Client: The target is an IPT/TIG domain-containing protein from an Acidobacteriota bacterium.

Target sequence: MPWLILKPTEGPVGTDVLARGTGFRPNVSLRLQFEDQRLKSITTDNRGSFVLRFEVPVMPYGERDVIAISQTAHMEARATFKIQPRITQVEPVEASPGDTITIRGNGFGSEEPIEVRVNGQTIDGDLDARTHPDGTFVITLKATENLFPPTPVVVTVIGKTTGASAQSERKIEVKPSS

Starting minibinder: SISRANLERLMDVIETGEFDEVQADSEEDAKEALEGLKELEKERGVKASLEIDPDKKNIIKWDPDKIIKLAN

Structure prediction before any mutation:
């Protein structure tokens, strides 16, 4: 039985993963795929092994199959990679009251409603924000003084169905009116 | 069953220190692999403290920073 070994086995979209395969037949063609998405074509060496790196593709939150397969050799090996959510952009990080702040993320549940918190305070459900089928989102917020205190704060996004949660990696500062 | 040569190749990957887990096709295959890997550890003088994950019983785990090559 062949083996597929990954490092790391969890992380956000775009994580660089080291993959080793072994226990395959020598000199066979394989494809590496992430779920149904083909990543690379591979030929095993004379020991039935391979090594490569790949970047985690855009995929929804949760456990996903990484598969090295040859249909002609009737061989496959699987490894699970756990997609973690991430806020990929907050722009701008320094704003004036009334400015529009754009927040982007990936690795959330497919087509799920999201909740947004600013410094722990939930922005109400009127936001009506939902992720795309691939688990990505883009939302905009108004930089109002009632939501953003005069100190730099983080934004948290939570997938309501999955519970997937990520904090912004940068703090946002809304300069007070005056 | 898992061949000796297959387990030797897997043990070679473990000894690289690059990885911390591997997934078998089933819980039964993980148990078979673990037994064979522990025999290889004794033969090679390596201690990797391999364990089956209590939650995902088809996964064998170890800490690559704690792999020890034994004298003798």
């Amino acid at each position: 039985m062949p083996w597929l070994i990954l490092k790391p086995t969890e992380g956000p979209v775009g994580t660089d993963v080291l993959a080793r395969g072994t226990g395959f037949r020598p000199n066979v063609s394989l494809r590496l795929q992430f779920e149904d998405q083909r990543l690379k074509s591979i030929t095993t060496d004379n020991r039935g092994s391979f090594v490569l790196r790949f970047e985690v593709p855009v995929m929804p939150y949760g456990e996903r199959d990484v598969i090295a397969i040859s249909q002609t050799a009737h061989m496959e090996a699987r490894a699970t990679f756990k997609i973690q959510p991430r806020i990929t952009q907050v722009e701008p990080v320094e704003a004036s009251p009334g400015d529009t702040i754009t927040i982007r993320g990936n690795g959330f549940g497919s087509e799920e409603p999201i909740e947004v918190r600013v410094n722990g305070q939930t922005i109400d459900g009127d936001l009506d924000a939902r992720t795309h089928p691939d688990g990505t989102f883009v939302i905009t917020l108004k930089a109002t003084e009632n939501l953003f205190p005069p100190t730099p704060v983080v934004v948290t996004v939570i997938g309501k169905t999955t519970g997937a949660s990520a904090q912004s990696e940068r703090k946002i500062e809304v300069k007070p009116s005056s | 069953s898992i061949s000796r040569a297959n387990l030797e190749r897997l043990m070679d990957v473990i000894e690289t220190g690059e990885f911390d887990e591997v997934q078998a096709d089933s819980e039964e295959d993980a148990k078979e692999a673990l037994e064979g890997l522990k025999e290889l550890e004794k033969e090679r003088g390596v201690k990797a403290s391999l364990e089956i994950d209590p939650d995902k019983k088809n996964i064998i785990k170890w800490d690559p920073d704690k792999i020890i090559k034994l004298a003798n």

Consultant: Every structure and outcome here is computed, so the verdicts reflect predicted interfaces rather than measured affinities.

Client: The first round changes binder Ile2 to Leu, Val22 to Leu and Gln23 to Asn. What happens?

Consultant: The modelled interface deteriorates sharply, leaving no reliable pose. Originally, Ile2 touches target Met1 and Trp3, Val22 rests against target Trp3 and Ile5, and Gln23 hydrogen-bonds to target Thr80. Even conservative substitutions alter branching or reach, though none can be blamed individually.

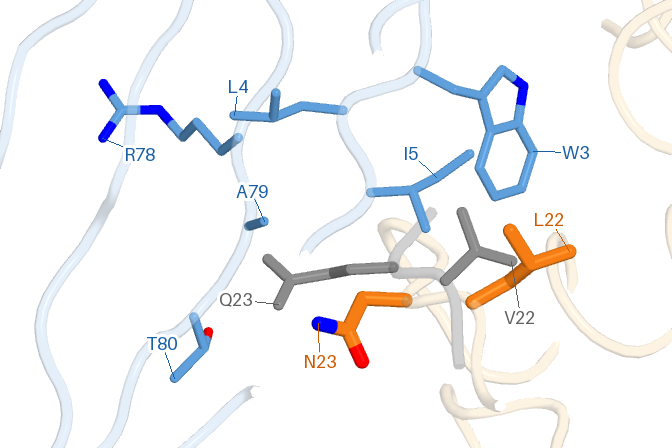
Binder Gln23 to Asn and Val22 to Leu near target Trp3, Ile5 and Thr80, with old side chains gray, new ones orange and target residues blue. Here and below, any dashes link polar atoms that lie close in one sampled model; the description keeps to bonds found in a majority of the models.

Client: What about binder Asn6 to Tyr, Arg9 to Ala and Asp25 to Trp?

Consultant: The predicted effect is strongly negative, with no dependable placement. In the baseline, Asn6 hydrogen-bonds to target Trp3 and the Met1 backbone, Arg9 meets target Thr22 and Arg47, and Asp25 touches target Met1. Two new aromatic rings might crowd that end of the target.

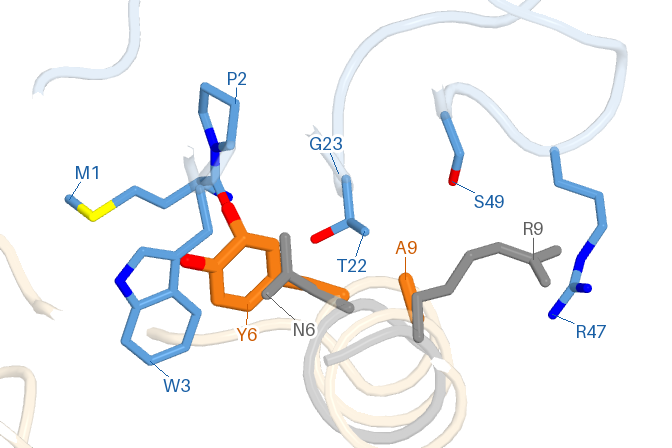
Binder Asn6 to Tyr and Arg9 to Ala near target Met1, Trp3, Thr22 and Arg47.

Client: And Gln23 to Glu, on the binder's first strand?

Consultant: The modelled interface improves, and this becomes the baseline. Glu keeps the hydrogen bonds to target Thr80, loses contact with target Ala79 and forms a salt bridge with target Arg78. Adding charge without changing length plausibly helps, although that bridge does not persist in later models.

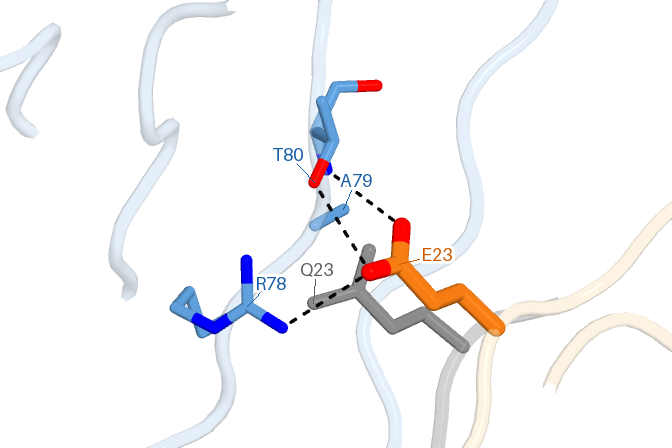
Binder Gln23 to Glu beside target Arg78, Ala79 and Thr80.

Client: Next come binder Phe19 to Val, Glu21 to Arg and Asp29 to Val.

Consultant: The predicted effect is positive, so all three carry forward. In its loop, Phe19 touches target Ile5, Leu6, Lys7, Leu18 and Arg20, whereas Val keeps only Ile5. Arg21, like Glu, lies against target Thr9. On the second helix, Val29 settles against target Met1, which Asp only grazes.

Elsewhere, binder Thr16 gains contact with target Arg20, while some packing on target Trp3 and Ile5 disappears. A nonpolar neighbour may suit Met1, but the credit belongs to the combination.

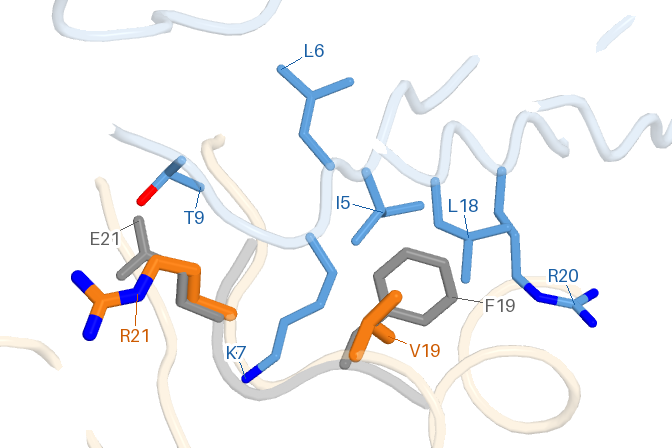
Binder Phe19 to Val and Glu21 to Arg near target Ile5, Lys7, Thr9, Leu18 and Arg20.

Client: How does Arg9 to Trp fare, on the binder's first helix?

Consultant: The modelled interface deteriorates greatly. Arg9 touches target Thr22 and sits near the like-charged target Arg47. Trp spreads across target Ile5, Arg20, Gly21 and Thr22, but binder Asp12 loses its salt bridge to Arg47, and binder Val13 and Thr16 lose contacts too. The ring seems to displace its neighbours, outweighing the new packing.

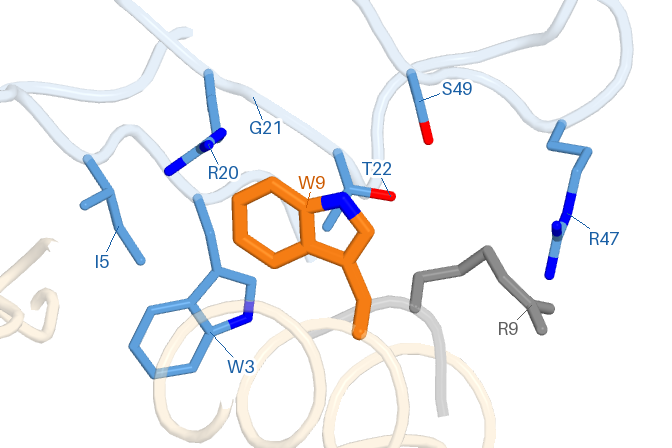
Binder Arg9 to Trp near target Ile5, Arg20, Gly21, Thr22 and Arg47.

Client: What does binder Arg21 to Met do?

Consultant: The predicted effect is neutral, and the baseline stays. Both long, flexible side chains lie against target Thr9, suggesting that the positive charge is dispensable.

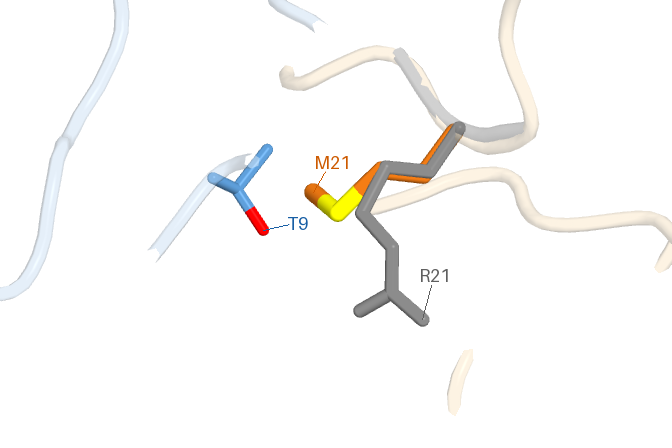
Binder Arg21 to Met beside target Thr9.

Client: Suppose the binder takes Val13 to Phe, Asp20 to Thr and Arg21 to Ala.

Consultant: The predicted effect is heavily negative, and the pose becomes uncertain. In the baseline, Val13 fits against target Arg20 and Thr22, Asp20 pairs with target Lys7, and Arg21 touches target Thr9. Crowding from Phe, the missing charge or the shortened side chain could each contribute.

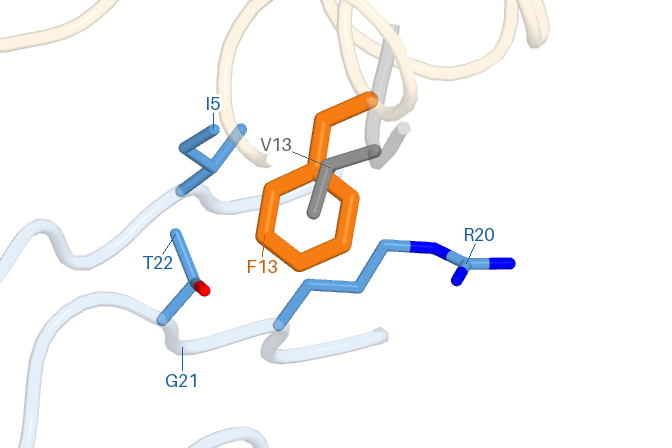
Binder Val13 to Phe near target Ile5, Arg20 and Thr22.

Client: And binder Arg9 to Leu?

Consultant: The modelled interface is essentially unchanged, so Arg stays. Leu keeps the contact with target Thr22 and removes the like charge near target Arg47, while binder Asn6 gains packing on target Met1. Beside the Trp result, this suggests that bulk matters more here than charge.

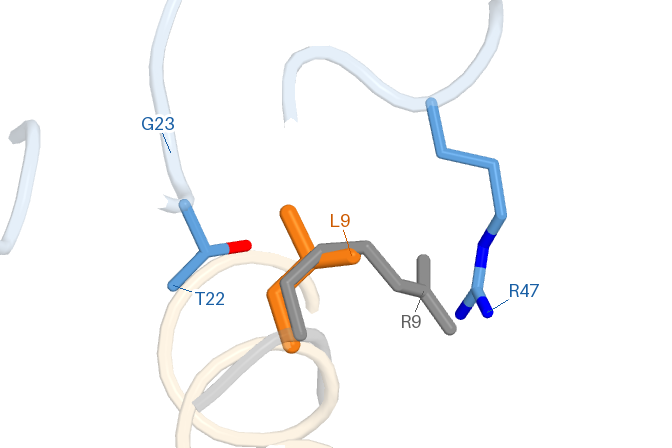
Binder Arg9 to Leu near target Thr22, Gly23 and Arg47.

Client: What follows from binder Arg21 to His?

Consultant: The modelled interface deteriorates markedly. His still touches target Thr9 and even adds a hydrogen bond to it, so the contacts do not explain the result.

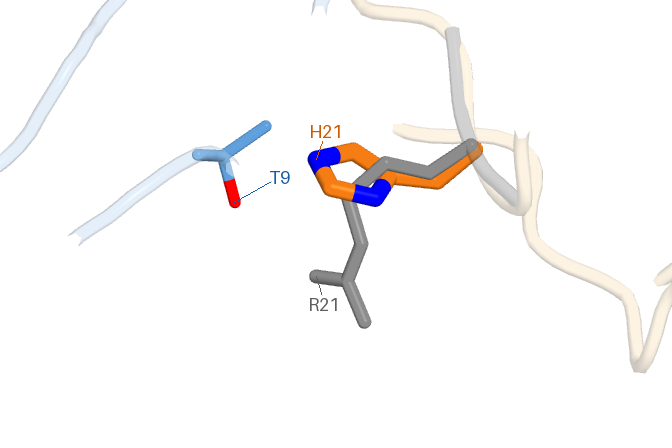
Binder Arg21 to His beside target Thr9.

Client: How about Lys57 to Gly, in a binder loop?

Consultant: The predicted effect is negligible, and the substitution is not kept. Neither residue makes a lasting contact with the target.

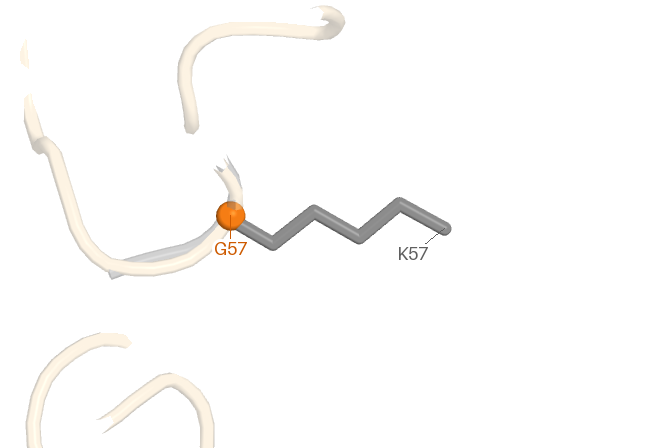
Binder Lys57 to Gly, with no target residue close enough to show.

Client: This round combines binder Glu23 to Gln, Val29 to Asp and Pro54 to Lys.

Consultant: The predicted effect is negative. Gln23 retains the hydrogen bonds to target Thr80 and regains target Ala79, Asp29 still touches target Met1, and position 54 has no consistent target contact either way. Binder Ile2 and Asp25 even regain packing, so contacts offer little explanation. The result fits the earlier preference for Glu23, without isolating it.

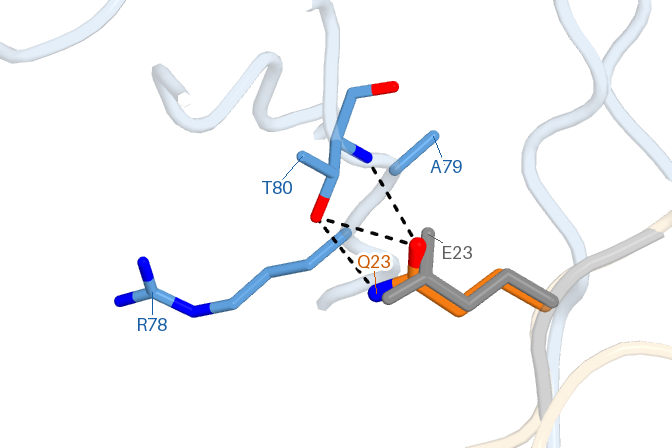
Binder Glu23 to Gln beside target Arg78, Ala79 and Thr80.

Client: What about binder Ile2 to Leu, Glu18 to Lys and Val22 to Glu?

Consultant: The modelled interface deteriorates severely, and no trustworthy pose emerges. The baseline has Ile2 on target Met1, Glu18 paired with target Arg20, and Val22 on target Trp3 and Ile5. Reversing the charge opposite Arg20 and putting an acid on a hydrophobic patch are both plausible causes.

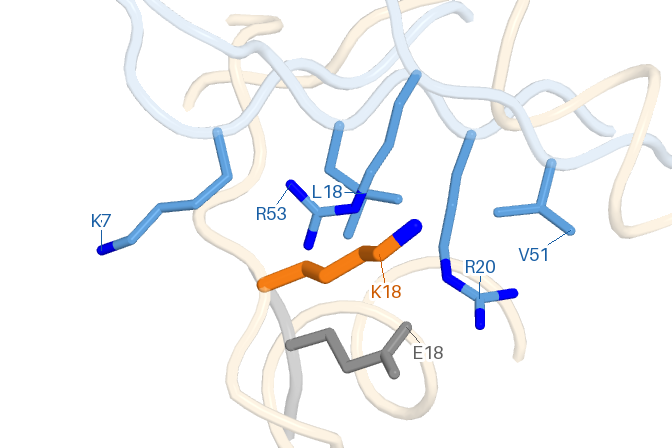
Binder Glu18 to Lys, overlaid on the baseline pose, near target Lys7, Leu18 and Arg20.

Client: And binder Val13 to Phe, Glu18 to Leu and Glu23 to Ile?

Consultant: The predicted effect is strongly negative, with the binder's placement unresolved. Leu cannot reproduce Glu18's salt bridge to target Arg20, Ile lacks Glu23's hydrogen-bonding side chain for target Thr80, and Phe may overfill Val13's space by target Thr22. Their shares cannot be separated.

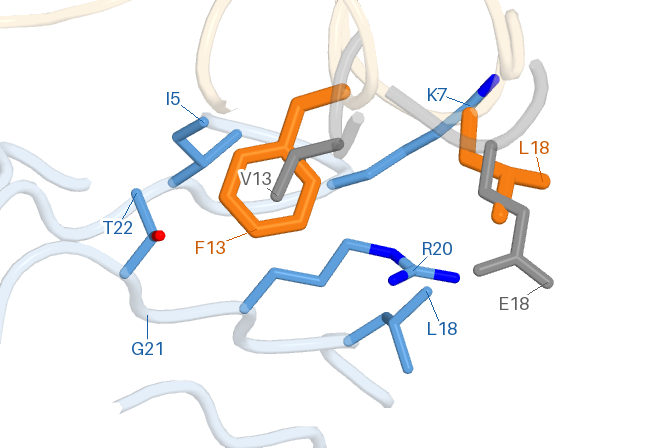
Binder Val13 to Phe and Glu18 to Leu near target Leu18, Arg20 and Thr22.

Client: Now take binder Leu10 to Phe, Arg21 to Tyr and Val22 to Met.

Consultant: The modelled interface deteriorates steeply and has no convincing pose. In the baseline, Leu10 and Val22 both press against target Trp3, while Arg21 meets target Thr9. Larger hydrophobic side chains may not fit around Trp3, or Tyr may be as poorly tolerated as His at position 21.

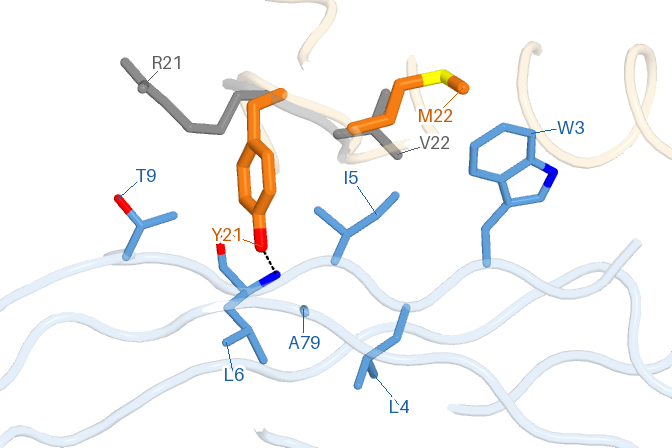
Binder Arg21 to Tyr and Val22 to Met near target Trp3, Ile5 and Thr9.

Client: What does binder Glu18 to Arg do alone?

Consultant: The predicted effect is negative. Glu touches target Leu18 and forms a salt bridge with target Arg20, whereas Arg brings a like charge close to Arg20. Binder Asp20 also loses packing on target Lys7. Attraction turning into repulsion is the likely reason.

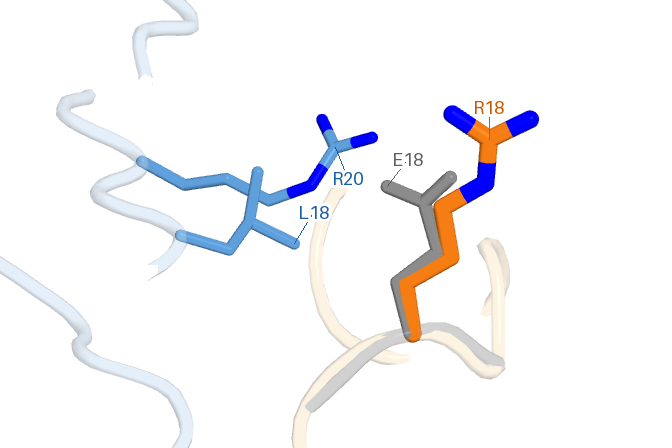
Binder Glu18 to Arg beside target Leu18 and Arg20.

Client: Which design comes out best?

Consultant: The one carrying Phe19 to Val, Glu21 to Arg, Gln23 to Glu and Asp29 to Val. Its modelled interface is confident and far better than the starting one.

Final sequence: SISRANLERLMDVIETGEVDRVEADSEEVAKEALEGLKELEKERGVKASLEIDPDKKNIIKWDPDKIIKLAN

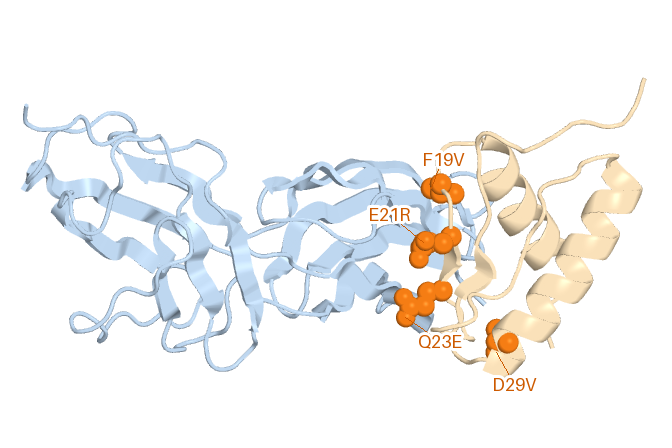
The final complex, with the target pale blue, the binder pale orange and side chains that differ from the start as orange spheres.

Client: So what does this target want from a binder?

Consultant: The predictions favor modestly sized nonpolar side chains over target Met1, Trp3 and Ile5, supplied by binder Ile2, Leu10, Val19, Val22, Ala24, Val29 and Ala33, with Val13 against target Arg20 and Thr22. Binder Asn6 adds hydrogen bonds to target Met1 and Trp3.

They also favor acids facing the target's basic residues: binder Glu18 at Arg20, Asp20 at Lys7 and Asp12 at Arg47. Binder Glu23 hydrogen-bonds to target Thr80, and binder Lys56 pairs with target Glu63. Single substitutions support the acids at binder positions 18 and 23, while the other preferences rest on contacts or combined changes.

Binder position 9 accepts Arg or Leu, and position 21 accepts Arg or Met. The predictions argue against Trp at 9, His at 21, a positive charge at 18 and, more tentatively, extra bulk at 10, 13 or 22.